A tyrosine sits amid the helical site considered here, flanked by nonpolar side chains and by positively charged arginines and lysines. It belongs to the target, a Complex 1 LYR protein domain-containing protein from Pleocyemata, and the binder facing it is a 94-residue minibinder.

Target sequence: MAAGGRREALALYKALLRESGKFTSYNYREYALRRVRDGFRKAKSLTTEADQKRELEMAKESLQVIKRQVVLGNLYRSPTLVIEK

Starting binder sequence: SEEEKGFSEEEKKAVMEIIGDFRAFAEEYEAKAEALKTSDDAEAKRILLFQVEDMSNFFRDLFEFLGVDGLEEHQALVARADALAETAKALVAQ

Here is the predicted structure of the unmutated complex.
Amino acid sequence: MAAGGRREALALYKALLRESGKFTSYNYREYALRRVRDGFRKAKSLTTEADQKRELEMAKESLQVIKRQVVLGNLYRSPTLVIEK
Amino acid sequence: SEEEKGFSEEEKKAVMEIIGDFRAFAEEYEAKAEALKTSDDAEAKRILLFQVEDMSNFFRDLFEFLGVDGLEEHQALVARADALAETAKALVAQ
Repeated sequence: MAAGGRREALALYKALLRESGKFTSYNYREYALRRVRDGFRKAKSLTTEADQKRELEMAKESLQVIKRQVVLGNLYRSPTLVIEK
Repeated sequence: SEEEKGFSEEEKKAVMEIIGDFRAFAEEYEAKAEALKTSDDAEAKRILLFQVEDMSNFFRDLFEFLGVDGLEEHQALVARADALAETAKALVAQ
């Protein structure tokens, strides 16, 4: 991934880690973190810019889902899967 | 090429914030390992070992990808995570 891709990945994975860490439920937090790590490993293995961009867009969507699930999970303690898509 | 350029000061601060996030996770996992020393819960011990190893591997891979795996703070935290994984392995072996 080019240096611009590294900077975008830095910002994105910082945000993903930070938002996942806000879960008060240990099990939801660990599940969210695992999904973030799995997504990173998949993106690291990709070789085309088109595939890498697609994975970055998926990670951005996951960030928005995690943000919403943190709010709902912390308010309602919902048992629903946090990163289910 | 672009890979030879360093991060800006603002980006270096973001890297240090990620280190801080990982440090907080390591502290939490250390506390869980300590609590499990007097526990019969073999499944919880295996889960902790998996979590520590998975987090440690991700931390290494991310920082290597970002080109900042040479930072002293990163290296110190990797050593801390390695020690924690050994603690977790010992718990599983009980």

None of these binders has been made or tested, so every structure and outcome is computed. Each step mutates the running best, beginning with the starting binder, and is compared with it.

Step 1. F58L shrinks a residue on the binder's second helix that rests against target Y13, V36, R37 and F40. Is the variant better, worse or tied?

Prediction: Worse, and the starting binder stays. No reliable bound arrangement emerges. In this design, leucine may fill the mostly nonpolar patch less well than the ring.

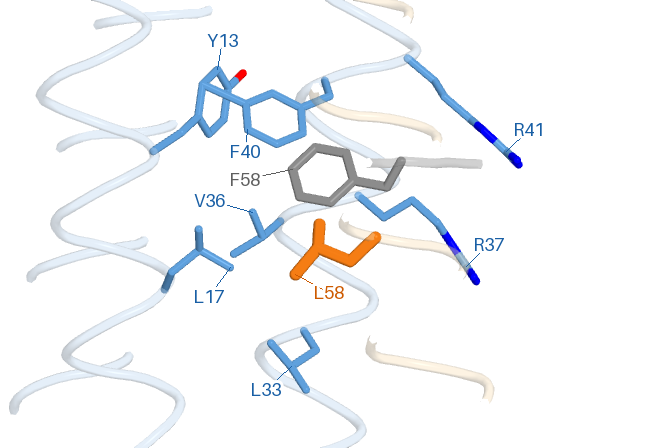
Binder mutation F58L, with the old side chain gray, the new one orange, and target residues including Y13, V36, R37 and F40 blue. These views use one predicted model apiece and draw its polar contacts as dashes; a bond that most other predictions lack is treated as absent in the text.

Step 2. D21E lengthens a first-helix acid that grazes target L17, and Q51L replaces a second-helix glutamine lying against target Y26 and E30. Is binding enhanced?

Prediction: No, diminished, and both are dropped. The variant cannot be placed with confidence, so its contacts do not say which mutation is responsible.

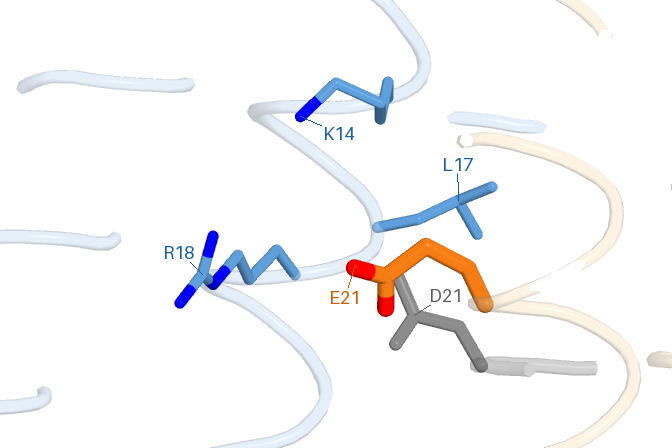
Binder mutation D21E beside target K14, L17 and R18.

Step 3. F7L changes a binder loop residue that has no lasting contact with the target. Does the binder bind better with it?

Prediction: Yes, better, and F7L joins the running best. Binder L7 settles against target R6, perhaps because a flexible aliphatic side chain fits along the arginine's carbon stem. Elsewhere, the salt bridge to target R37 passes from binder D54 to binder D61.

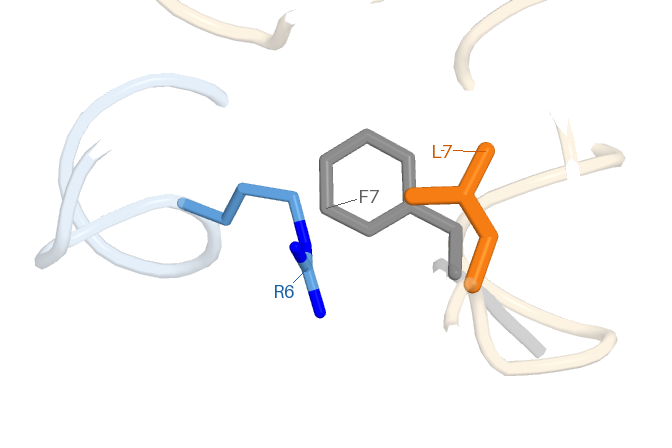
Binder mutation F7L beside target R6, with the old binder laid onto the new pose.

Step 4. Y29Q replaces a first-helix tyrosine that brushes target R29, and E64I removes a second-helix glutamate that leans on target K44 and forms a salt bridge with it. What is the likely effect?

Prediction: Likely a large loss in binding, so neither is kept. The binder's placement becomes uncertain. Isoleucine cannot pair with lysine's charge, which is a plausible cost, though Y29Q may also contribute.

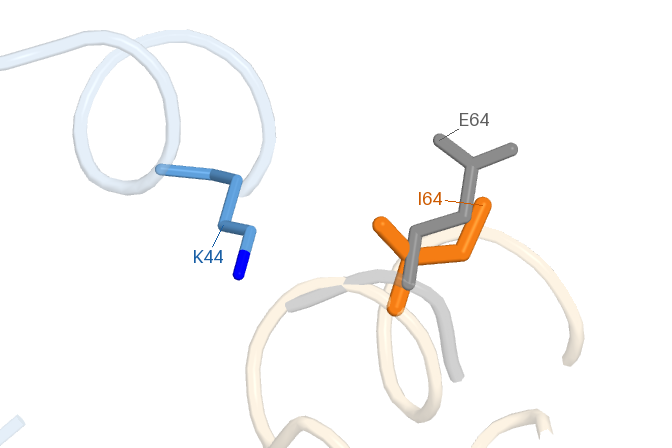
Binder mutation E64I next to target K44.

Step 5. F58L is now made alongside binder L7, where the phenylalanine touches target Y13, L16, L33, V36, R37 and F40. Does it sacrifice binding strength?

Prediction: Yes, a great deal, and the running best stands. No dependable complex is modelled. This version of the binder seems to rely on the ring's broad reach across the patch.

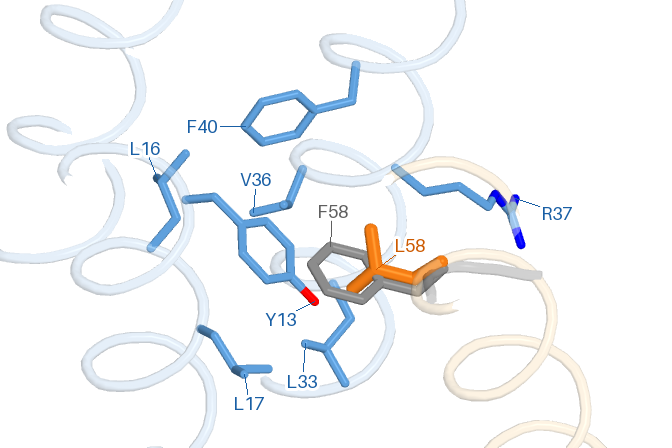
Binder mutation F58L among target Y13, L16, L33, V36, R37 and F40.

Step 6. F50E, Q51W, N57Y and F65M all alter the second helix. Binder F50 skims target Y26, binder Q51 presses on that same tyrosine, and binder N57 meets target R37. Binder F65 nestles among target A3, G5, A9, A43, K44 and L56. Better, worse or tie?

Prediction: Far worse, with no convincing pose, and the set is discarded. Methionine may fill the nook less snugly than a flat ring, or the new aromatics may crowd their neighbours, but the effects cannot be separated.

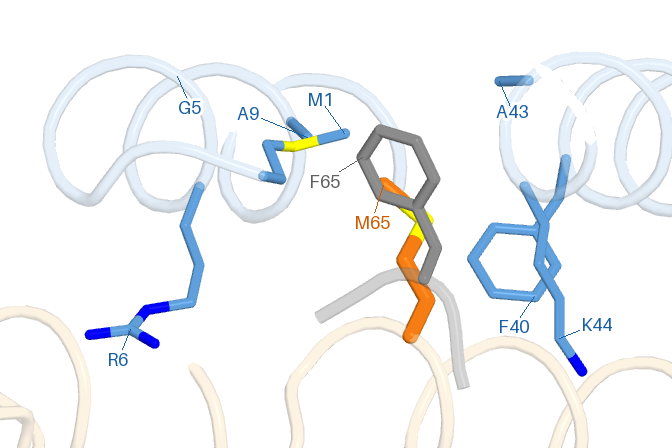
Binder mutation F65M near target G5, A9, F40, A43 and K44.

Step 7. F58Y adds a hydroxyl to the ring that lies against target Y13, L16, L33, V36, R37 and F40. Is binding enhanced?

Prediction: No, greatly diminished, and the mutation is dropped. The pose is unresolved. A likely reason is that the hydroxyl needs both extra room and a hydrogen-bond partner, which a greasy patch may not supply.

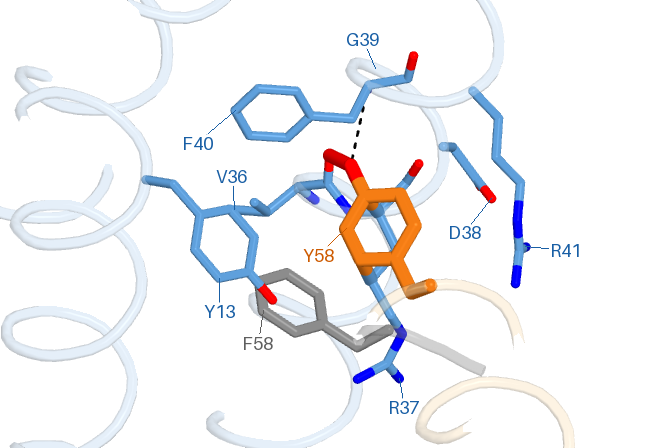
Binder mutation F58Y with target Y13, V36, R37 and F40.

Step 8. E4L, E11M, Q51A and D61A come together. Binder E4, in the loop, has no regular partner, while binder E11, on the first helix, touches target R6 and L10 and pairs with the arginine's charge. Binder Q51 rests on target Y26, and binder D61 lies against target R37 and R41, forming a salt bridge with the former. Does the binder bind better?

Prediction: Yes, better, and all four are carried forward. Binder M11 and A61 keep the packing without the salt bridges, binder L4 stays free, and binder A51 only grazes target E30. Binder D54 now packs against target E30, and a backbone hydrogen bond to target R6 shifts from binder G6 to L66. Binder N57 and L66 lose their packing on target R37 and L10, respectively. These contacts do not clearly explain the gain.

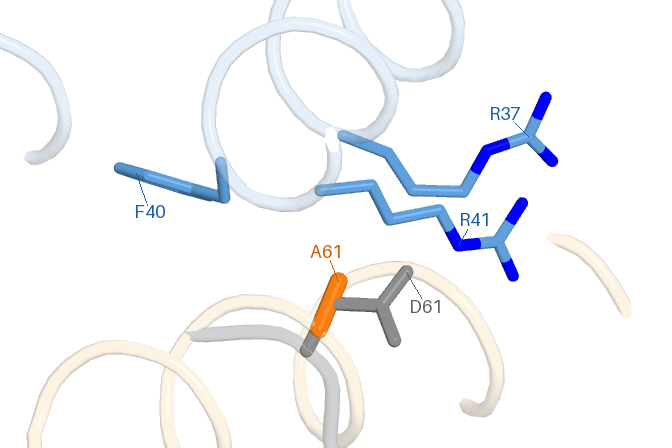
Binder mutation D61A facing target R37, F40 and R41.

Step 9. I47K puts a charge on the second helix, where isoleucine sits against target Y26. What is the likely effect?

Prediction: Likely a large loss, so isoleucine stays. No trustworthy pose results. Lysine probably offers the tyrosine ring a poorer surface than a branched nonpolar side chain does.

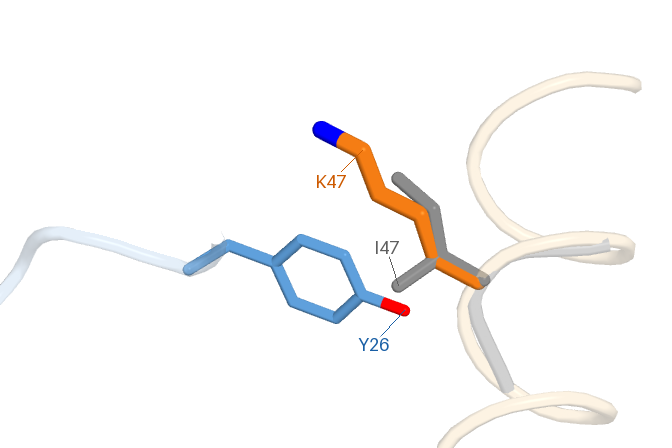
Binder mutation I47K by target Y26, with the variant laid onto the earlier design's pose.

Step 10. I18V, D54L, F58A and F59I span both helices. Binder I18 and F59 touch target Y13, and binder F58 covers the patch around target Y13 and F40. Binder D54 forms a salt bridge with target R34 while pressing on the like-charged target E30. Is binding strength sacrificed?

Prediction: Yes, heavily, and none is kept. The binder has no clear seat on the target. Trimming several side chains around target Y13 may hollow out the interface, and the lost charge pair could add to the cost.

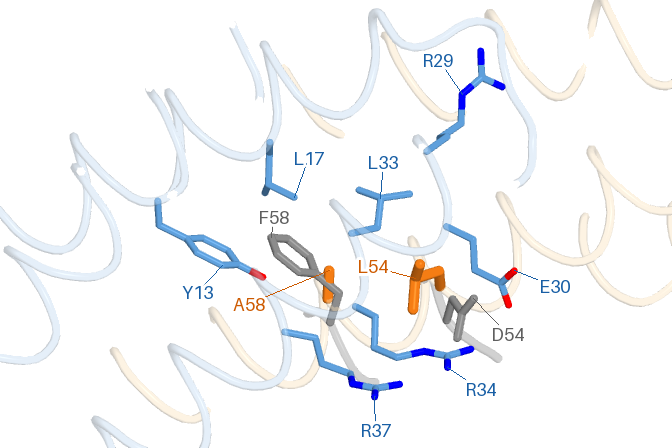
Binder mutations D54L and F58A near target Y13, E30, L33, R34 and R37.

Step 11. D54F replaces the aspartate between target E30 and R34, and F65I replaces the ring among target G5, A9, A43, K44 and L56. Better, worse or tie?

Prediction: Far worse, leaving the running best unchanged. The new contacts are uncertain. A ring may be ill suited to a spot between charged residues, and isoleucine may not reach across the nook. Either could be responsible.

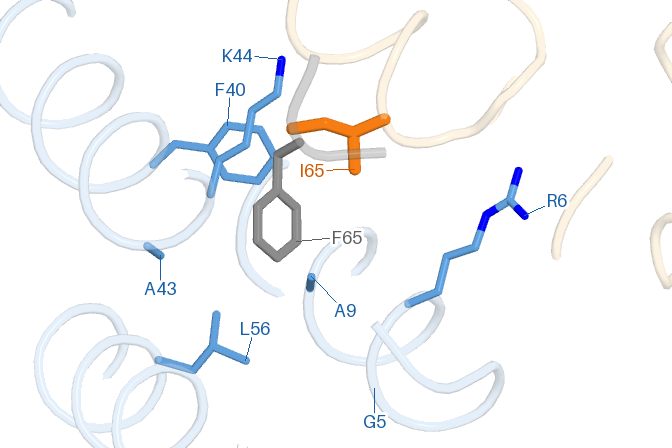
Binder mutation F65I among target G5, A9, A43, K44 and L56.

Step 12. N57D, F58W, L62W and L66E rework the second helix. Binder N57 lightly touches target R37 and R41, binder F58 and L62 share target Y13 and F40, and binder L66 meets target R6 through packing and a backbone hydrogen bond. Is binding enhanced?

Prediction: No, sharply diminished, and all are set aside. No credible complex emerges. Two tryptophans might overfill the space around target Y13 and F40, though the added acids may matter too.

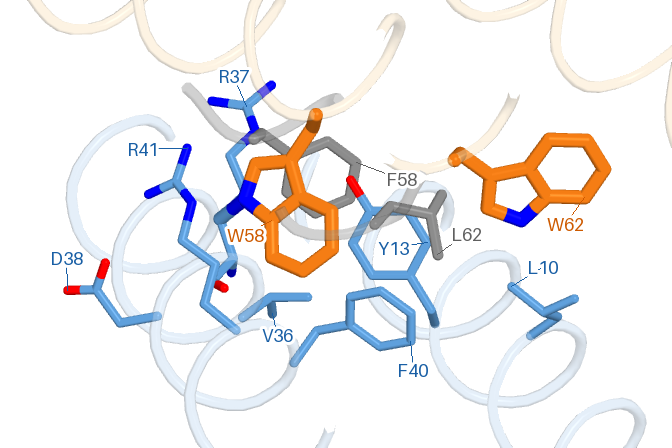
Binder mutations F58W and L62W beside target L10, Y13, V36, R37 and F40.

Step 13. N57Q lengthens the amide that skims target R37 and R41, while L62W enlarges the leucine against target Y13 and F40. Does the binder bind better?

Prediction: No, far worse, and the pair is dropped. Again the pose is doubtful. Both variants containing L62W fare badly, which suggests crowding, but neither isolates that mutation.

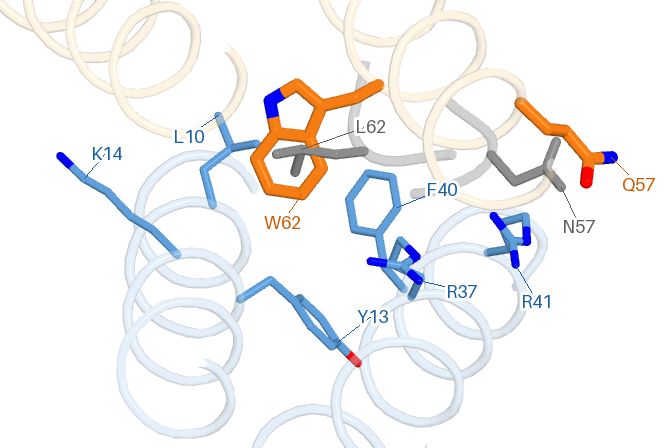
Binder mutations L62W and N57Q with target Y13, R37, F40 and R41.

Step 14. A51S adds a hydroxyl to the alanine that just reaches target E30. What is the likely effect?

Prediction: Likely a gain in binding, and A51S enters the running best. Binder S51 makes glancing contact with target Y26 and E30. A small polar group may suit this polar edge, although such light contact explains little.

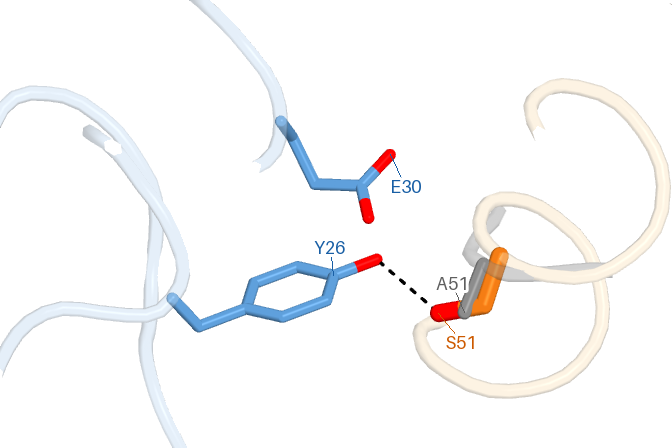
Binder mutation A51S near target Y26 and E30.

Step 15. I47K is now made alongside binder S51, with the isoleucine still resting on target Y26. Does it sacrifice binding strength?

Prediction: Yes, by a wide margin, and isoleucine is retained. The variant has no reliable placement, again consistent with the tyrosine preferring a nonpolar partner here.

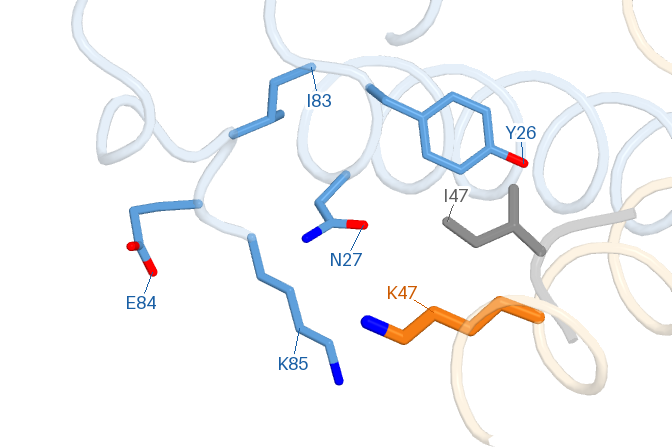
Binder mutation I47K with target Y26, N27, I83, E84 and K85.

Step 16. M11E restores glutamate where methionine touches target R6 and L10, and F58L replaces the ring against target Y13, L16, L33, V36, R37 and F40. Better, worse or tie?

Prediction: Far better, and both are kept. Binder E11 retains the packing and regains its salt bridge with target R6, while binder L58 holds all the ring's partners except target L33. Binder M55 gains packing on target L17, as does binder A61 on target R37, and the backbone hydrogen bond to target R6 returns from binder L66 to G6. Target Y13 loses a hydrogen bond from binder D21 and packing from binder F59.

The salt bridge may help, but binder E11 is also present when F58L loses in steps 1 and 5. This variant differs from that of step 5 only by E4L, Q51S and D61A, which suggests that some combination of these lets the helix settle around leucine.

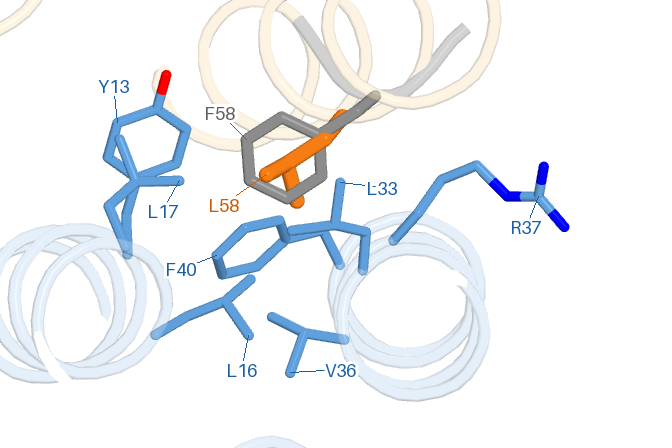
Binder mutation F58L amid target Y13, L16, L17, V36, R37 and F40.

The step 16 variant ranks highest overall and is predicted to bind far better than the start. It carries E4L, F7L, Q51S, F58L and D61A.

Final binder sequence: SEELKGLSEEEKKAVMEIIGDFRAFAEEYEAKAEALKTSDDAEAKRILLFSVEDMSNLFRALFEFLGVDGLEEHQALVARADALAETAKALVAQ

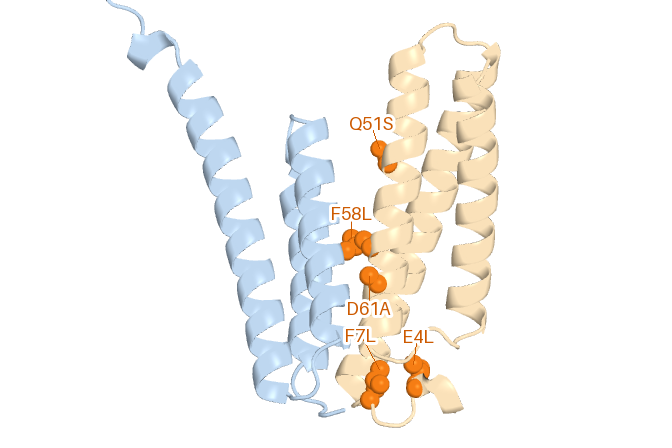
The whole final complex, with the target pale blue, the binder pale orange and side chains that differ from the start as orange spheres.

What does this target want from a binder? The predictions favor a closely fitted nonpolar centre, with binder positions 58 and 62 against target Y13 and F40, supported by binder I18 and M55. Position 62 is leucine in every leading design, while position 58 takes phenylalanine or leucine depending on the rest of the binder. On either side, the favored designs keep binder I47 on target Y26 and binder F65 in the nook by target A9 and A43.

Around the rim, the predictions favor leucine at binder position 7 against target R6, and serine over alanine at position 51. The best design also has a small alanine at position 61 and pairs binder acids with target bases: E11 with R6, E17 with K14 and D54 with R34, with E64 resting against K44.

The clearest things to avoid are lysine at binder position 47 and tyrosine at 58. With less certainty, because the mutations come in groups, the predictions also disfavor tryptophan at 58 or 62, alanine at 58, loss of the ring at 65, and nonpolar replacements for the acids at 54 and 64.